# Side-chain substitutions in a minibinder against a DUF6968 protein

The target was a DUF6968 domain-containing protein from Hyphomicrobiales, possibly a single domain of it.

Target sequence: MLIATRLITLIQNSNKIQVEVRLFAPIKEEADWICWYEIDWPSARRSSFAAGLDSMQAIYLAQQKIGIDIYMSNHHAKGSIYWQTPNSGYGFPVPKNGRVFLVGEDKIFDG

Starting binder sequence: MSEEEIRIIINAGFFLFLKGLSDKYIDSLREEVKKSDKYSDKEKEKKYAEINELESKFWDIIIYLIFALQN

Computed backbone of the complex, before any changes:
């Protein structure tokens, strides 16, 4: 079940494309909770998940995984993607090892 | 500069290195399909979809390491 979305803008061949980021309701599995997400890149949909000890942790870890997924993408590296304004961050948290990649408001707000 | 700050920078360099290797390999696979005269357009689309799935798995491994190495 879809519970949250964010639209980010990709500049491709001078065109603005909306890329939808989707977060799904966490699902209880045998050992842990699984929270799926999607990033609807025009070239290929990215689908993955995070696992947590409870539904809260699964959601939090999934958001951190989305953050690092975007920051390490080639779209971010090329400077061709933004959320509100270029270089303002994406509004997702990241794991500690991802803090060095943060830009804009993400450096200040911490996600 | 603290030990933690140095470790985070080194780890970031390592993760970017792994991404670079993964991207290089994935690009070579895509180029092989693109240059091939043996496949129809539909067969090429299926090959690209398989390569996209492999790329996503490499991404999951790299991101797993980012989380696992922060402790």

All structures and effects on binding described here were computed, and none has been tested by experiment.

## 1. Binder position 27

The first design changed Asp27 to Asn in the binder's first helix, where the aspartate had no persistent contact with the target.

The modelled interface was essentially unchanged, and the starting design remained the reference, the best so far and the basis for the next substitutions. Asn27 also stayed clear of the target, so removing the charge probably mattered little.

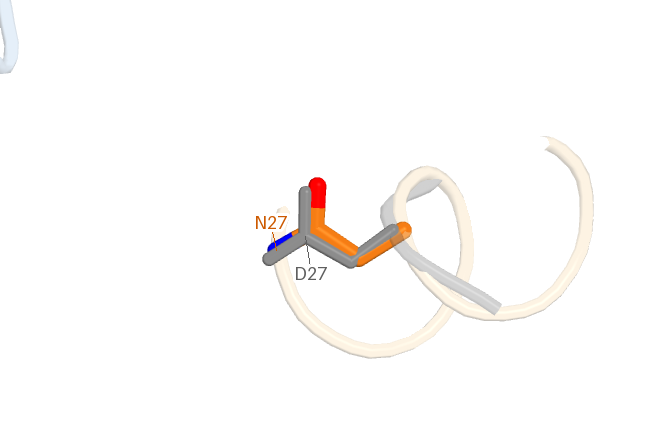
Asp27 to Asn, with no target residue near enough to draw; close-ups show the old side chain in gray, the new in orange and target residues in blue. Throughout, dashed lines are the polar contacts of just the one model drawn; some don't hold up in repeat predictions, and the text doesn't count them.

## 2. Binder positions 16, 23, 56 and 67

This design combined Leu16 to Gln and Asp23 to Lys in the first helix with Ser56 to Gln and Phe67 to Thr in the second. Leu16 had rested on the target's Phe101, Asp23 had grazed its Asn74, and Ser56 had hydrogen-bonded to its Arg46. Phe67 had lain against target residues Leu61, Gln64, Lys65 and Pro95.

The modelled interface deteriorated sharply, and the design was dropped. Gln16 touched the target's Met72 and Phe101, but Lys23 found no steady partner, Gln56 only brushed Arg46, and Thr67 kept just Lys65. Binder Asp60 also lost its salt bridge to Lys65. Losing the broad aromatic surface and the hydrogen bonds plausibly outweighed small gains elsewhere, though no substitution was isolated.

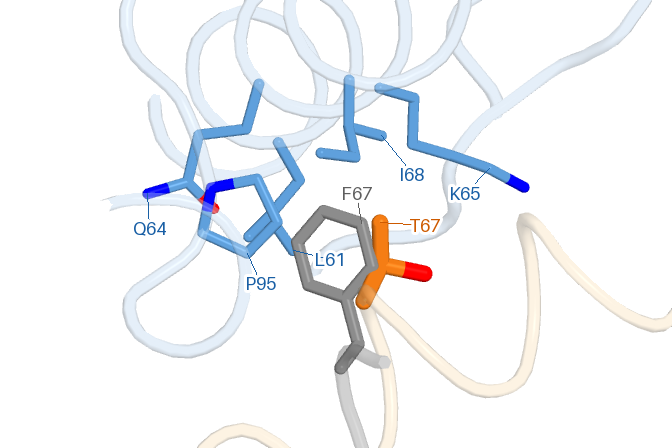
Phe67 to Thr, with target residues Leu61, Gln64, Lys65, Ile68 and Pro95.

## 3. Binder positions 8, 63, 66 and 67

The substitutions were Ile8 to Leu, Ile63 to Arg, Ile66 to Asn and Phe67 to Leu. Ile8 had skimmed the target's Lys96, Asn97 and Val100. In the second helix, Ile63 had packed against target Lys65, Ile68 and Asp69, and Ile66 against Ile68, Met72 and Pro95, beside the patch covered by Phe67.

A severe deterioration left the modelled interface without a reliable binding arrangement, and the reference stood. Placing charged and polar groups in a largely nonpolar cluster, while shrinking its aromatic member, probably disrupted the packing.

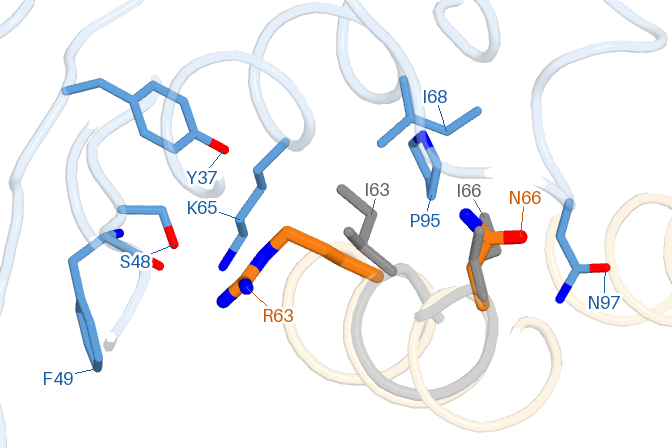
Ile63 to Arg and Ile66 to Asn, overlaid on the reference pose, with target residues including Lys65, Ile68, Pro95 and Asn97.

## 4. Binder positions 8, 15, 16 and 23

The first helix received Ile8 to Leu, Phe15 to Met, Leu16 to Lys and Asp23 to Pro. Phe15 had lain on the target's Asn97 and Leu16 on its Phe101, while Ile8 and Asp23 had made only glancing contacts.

Here the modelled interface deteriorated greatly, and nothing was kept. The binder could not be placed with confidence. Proline may have distorted the helix, since it lacks a backbone amide hydrogen, but the lost ring at 15 and the new charge at 16 were also possible causes.

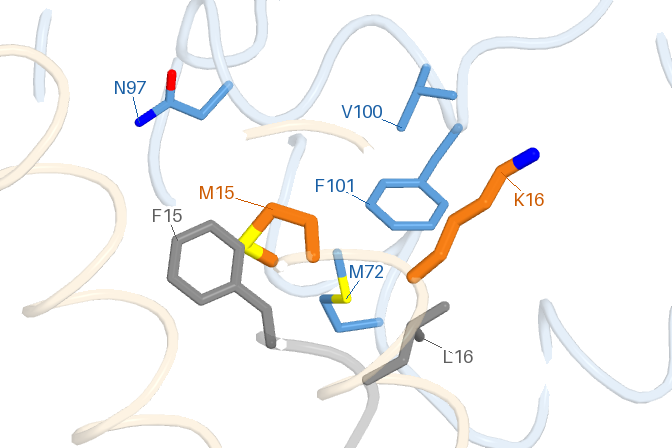
Phe15 to Met and Leu16 to Lys, with target residues Met72, Asn97, Val100 and Phe101.

## 5. Binder positions 8, 16, 67 and 69

Ile8 to Thr and Leu16 to Lys accompanied Phe67 to Trp and Leu69 to Ile. Ile8 and Leu69 had both lightly touched the target's Asn97. Leu16 had met its Phe101, and Phe67 its Leu61, Gln64, Lys65 and Pro95.

The design was rejected after a large deterioration of the modelled interface, with no dependable pose. Lysine may have been poorly suited to the nonpolar surface around Phe101, or tryptophan too bulky for the phenylalanine site. The combination could not distinguish these explanations.

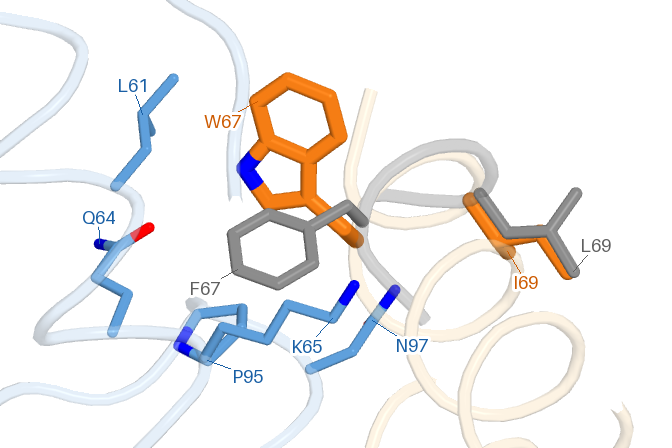
Phe67 to Trp and Leu69 to Ile, with target residues Leu61, Gln64, Lys65, Pro95 and Asn97.

## 6. Binder positions 8, 19, 48 and 56

This design carried Ile8 to Tyr, Lys19 to Val, Tyr48 to Phe and Ser56 to Asn. Ile8 had been a marginal contact, and Tyr48 had no steady one. Lys19 had packed on the target's Met72 and Ser73 and hydrogen-bonded to its Asn74, while Ser56 had bonded to its Arg46.

The modelled interface improved, making this design the reference. Tyr8 settled against target Lys96 and Asn97, Val19 retained only Met72, and Phe48 stayed away from the target. Asn56 preserved the bonds to Arg46, packed against it and added a hydrogen bond to the backbone of target Ser47. The greater reach at 8 and 56 may have offset losses that included binder Asp60's salt bridge to Lys65 and some packing by binder Ile66.

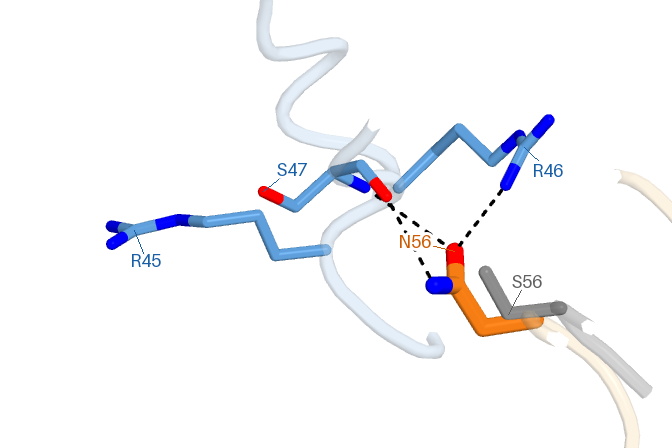
Ser56 to Asn, with target residues Arg45, Arg46 and Ser47.

## 7. Binder position 56

Asn56 to Ser reversed a single substitution. The asparagine had engaged the target's Arg46 and the backbone of its Ser47.

With serine restored, the modelled interface deteriorated, so Asn56 stayed. Ser56 scarcely reached Arg46, and binder Leu16 and Asn52 lost contact with target Met72 and Ala44, respectively. This supported a contribution from asparagine to the preceding gain. Its length apparently suited the target strand better than serine's, and the longer glutamine in design 2 had also engaged it poorly.

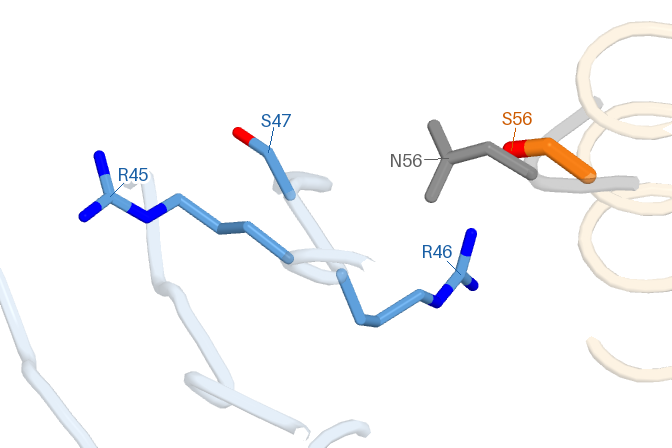
Asn56 to Ser, with target residues Arg45, Arg46 and Ser47.

## 8. Binder position 16

Leu16 to Gln was now made alone. In the reference, the leucine touched the target's Met72 and Phe101.

The modelled interface held about level, and leucine was retained. Gln16 kept the Phe101 contact but lost Met72. The site evidently tolerated a neutral polar side chain, which made this substitution an unlikely main cause of the decline in design 2.

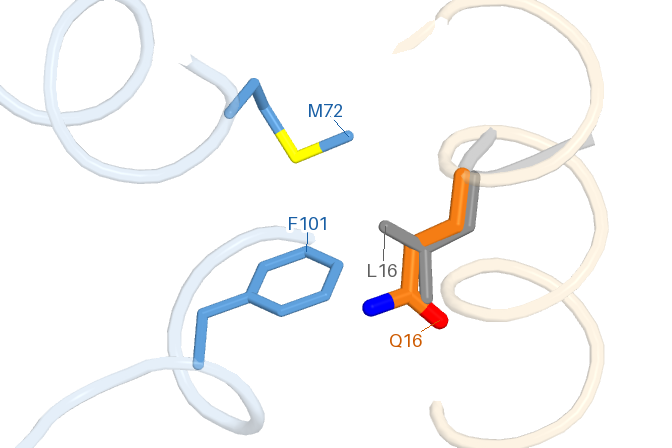
Leu16 to Gln, with target residues Met72 and Phe101.

## 9. Binder position 11

Asn11 to Leu replaced a first-helix residue that had packed against the target's Asn97 and hydrogen-bonded to it.

An improvement in the modelled interface made this the new reference. Leu11 made only faint contact with Asn97, so the contacts did not explain the gain. Leucine favors helices more than asparagine does and may have steadied this segment.

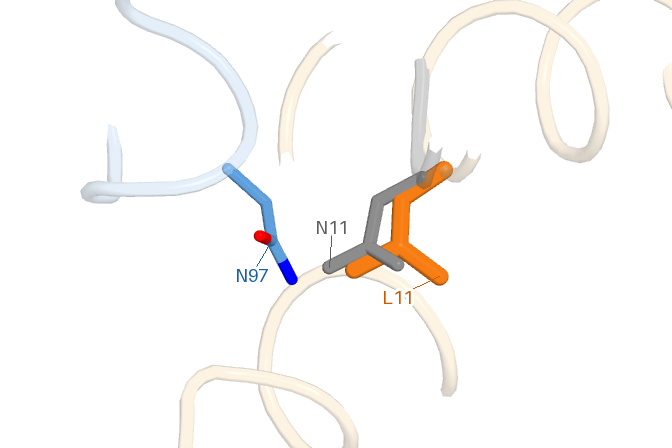
Asn11 to Leu, with target residue Asn97.

## 10. Binder positions 12 and 15

Ala12 to Met was paired with Phe15 to Leu. The alanine had sat against the target's Phe101, and the phenylalanine against its Asn97.

The modelled interface deteriorated, and neither substitution was kept. Met12 reached target Met72, Asn97 and Phe101, but Leu15 left Asn97 and merely grazed Met72. Binder Val19 lost Met72, while Ile66 regained target Pro95. Methionine's wider reach may have failed to replace the ring, or may itself have crowded the site.

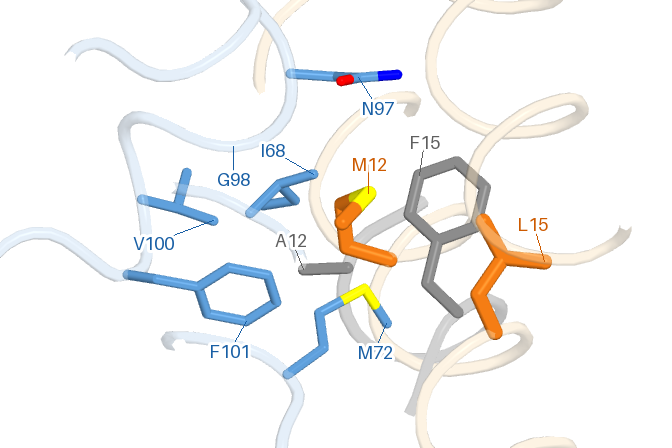
Ala12 to Met and Phe15 to Leu, with target residues including Met72, Asn97 and Phe101.

## 11. Binder positions 11 and 16

The next design combined Leu11 to Lys with Leu16 to Pro. Leu11 had brushed the target's Asn97, and Leu16 had packed on its Met72 and Phe101.

Deterioration of the modelled interface was severe, and the reference was unchanged. No credible pose emerged. Because position 16 had tolerated glutamine, proline's disruption of the helix seemed likelier than the loss of leucine itself, although Lys11, near the target's Lys96, could have contributed.

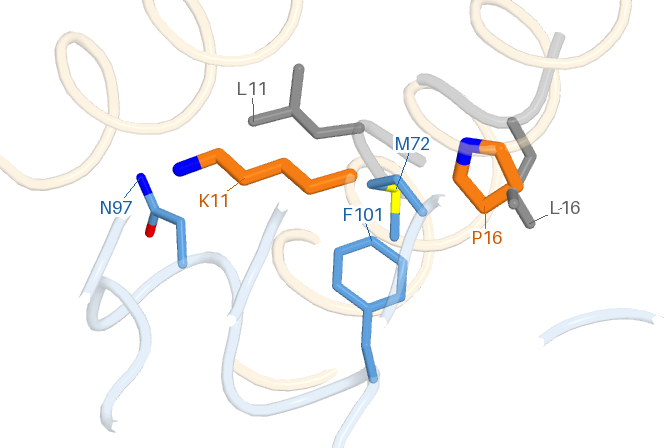
Leu16 to Pro and Leu11 to Lys, with target residues Met72, Asn97 and Phe101.

## 12. Binder position 15

Phe15 to Thr exchanged the ring lying on the target's Asn97 for a short, branched, polar side chain.

This substitution alone caused a large deterioration of the modelled interface and was discarded. The binder no longer had a well-defined placement. Together with the methionine and leucine variants, the result suggested that the ring's broad surface mattered, whether against the target or in supporting the binder's own fold.

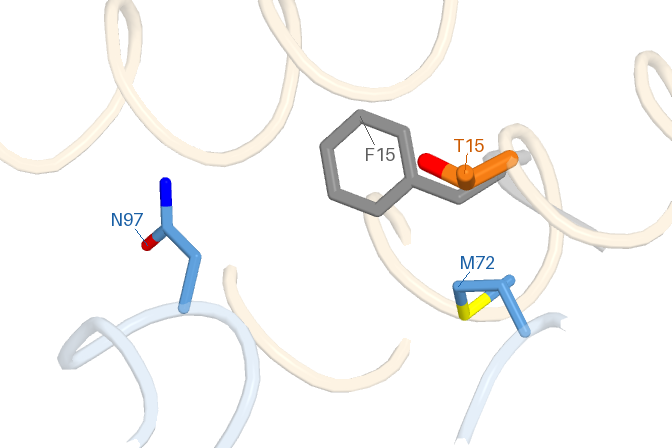
Phe15 to Thr, with target residues Met72 and Asn97.

## 13. Binder positions 56 and 66

Asn56 to Ser was combined with Ile66 to Met. Asn56 had bonded to the target's Arg46 and Ser47. Ile66 had packed on its Ile68 and formed a backbone hydrogen bond with its Asn97.

The modelled interface deteriorated markedly, so both reference residues stayed. Met66 added packing on target Met72, Pro95 and Asn97, and Ser56 still bonded to Arg46, though it lost Ser47. These contacts did not account for so large a decline. Serine alone had cost less in an earlier reference, suggesting that flexible methionine also fitted less well than compact isoleucine.

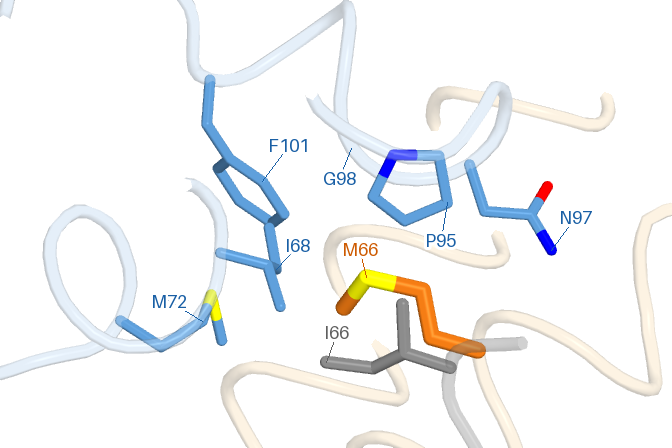
Ile66 to Met, with target residues including Ile68, Met72, Pro95 and Asn97.

## 14. Binder positions 19 and 59

Val19 to Lys restored the starting residue, alongside Trp59 to Met in the second helix. Val19 had touched the target's Met72, and Trp59 its Arg46, Met72 and Ser73.

The modelled interface improved, and the pair entered the reference. Lys19 kept Met72 and recovered the hydrogen bond to target Asn74, while Met59 retained Arg46 and Met72. Binder Asp60 regained its salt bridge to Lys65 and Ile66 gained packing on Pro95 and Asn97, although Asn56 lost its bond to Ser47. Lysine's reach and a slimmer residue at 59 may both have helped the helices settle; their effects were not separated.

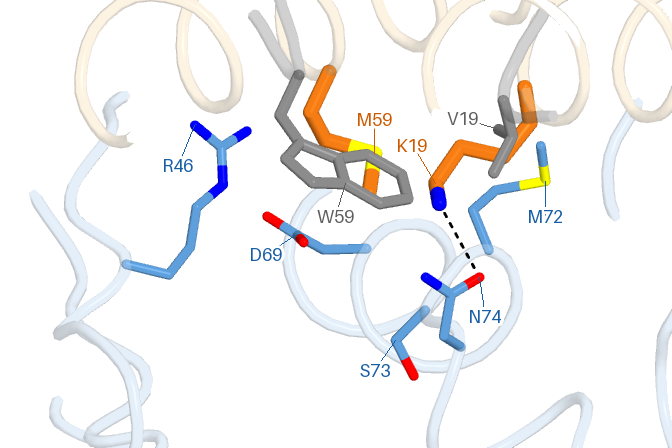
Trp59 to Met and Val19 to Lys, with target residues Arg46, Asp69, Met72, Ser73 and Asn74.

## 15. Binder positions 52 and 67

Asn52 to Ser and Phe67 to Lys altered opposite ends of the second helix's contact face. Asn52 had touched the target's Ala44, and Phe67 its Gln64, Lys65 and Pro95.

A steep deterioration of the modelled interface left the pose uncertain, and the pair was dropped. Replacing a ring with a positive charge beside target Lys65 was the likelier cause. Every design that replaced Phe67 had fared badly, though always with other substitutions present.

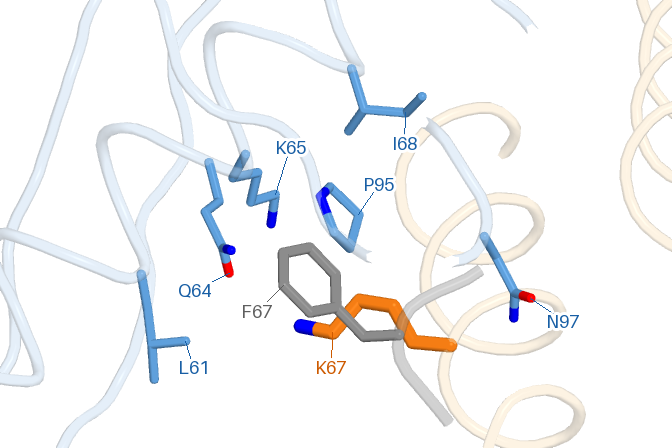
Phe67 to Lys, overlaid on the reference pose, with target residues including Gln64, Lys65 and Pro95.

## 16. Binder positions 15 and 66

This design made the substitutions Phe15 to Asn and Ile66 to Asn. Both old residues had packed on the target's Asn97, and Ile66 also on its Ile68, Met72 and Pro95.

The modelled interface deteriorated substantially, and the reference stood. Asn15 only skimmed Met72. Asn66 kept the packing and backbone bond to Asn97 but lost the nonpolar partners. Small polar amides probably could not replace the hydrophobic surface removed, despite added contacts from binder Asn56 and Ile62.

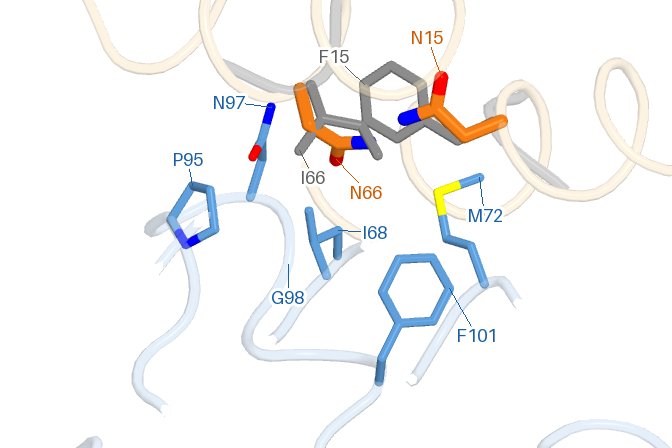
Ile66 to Asn and Phe15 to Asn, with target residues including Ile68, Met72, Pro95 and Asn97.

## What the predictions favored

Design 14 was the best overall, with a confidently modelled interface much improved over the start. It carried Ile8 to Tyr, Asn11 to Leu, Tyr48 to Phe, Ser56 to Asn and Trp59 to Met.

Final binder sequence: MSEEEIRYIILAGFFLFLKGLSDKYIDSLREEVKKSDKYSDKEKEKKFAEINELENKFMDIIIYLIFALQN

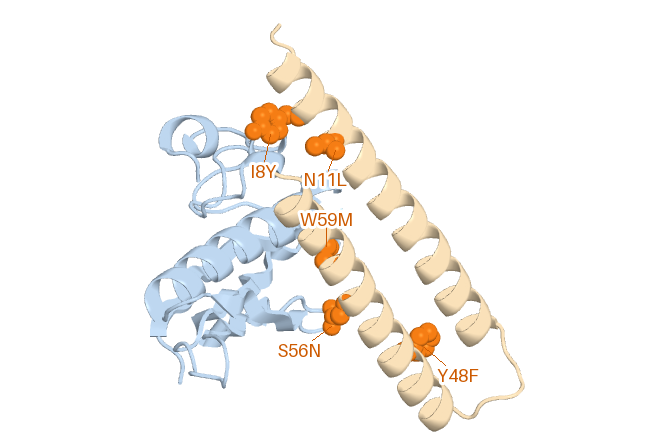
The final complex, with the target in pale blue, the binder in pale orange and side chains differing from the start as orange spheres.

The predictions favored a hydrophobic center, with binder Ile63, Ile66 and Phe67 covering the target surface around Lys65, Ile68 and Pro95, and Phe15 against target Asn97. The best design also placed Tyr8 on target Lys96 and Asn97, Ala12 and Leu16 on Phe101, and Met59 on Arg46 and Met72. Leucine was preferred to asparagine at binder position 11, while position 16 tolerated glutamine.

Around this center, the models favored polar groups of suitable reach: binder Asn56 at target Arg46, and Lys19, together with Asp23, at Asn74. Binder Asp60, never varied, paired with target Arg46 and Lys65, and Gln70 bonded to the backbone of Lys96.

The predictions argued against replacing Phe15 and, from combined substitutions only, against replacing Phe67, putting polar residues at 63 or 66, lysine at 16, or proline in the first helix. Methionine at 12 or 66 touched more of the target in designs that nonetheless fared worse, so the models appeared to favor a close fit over added contact alone.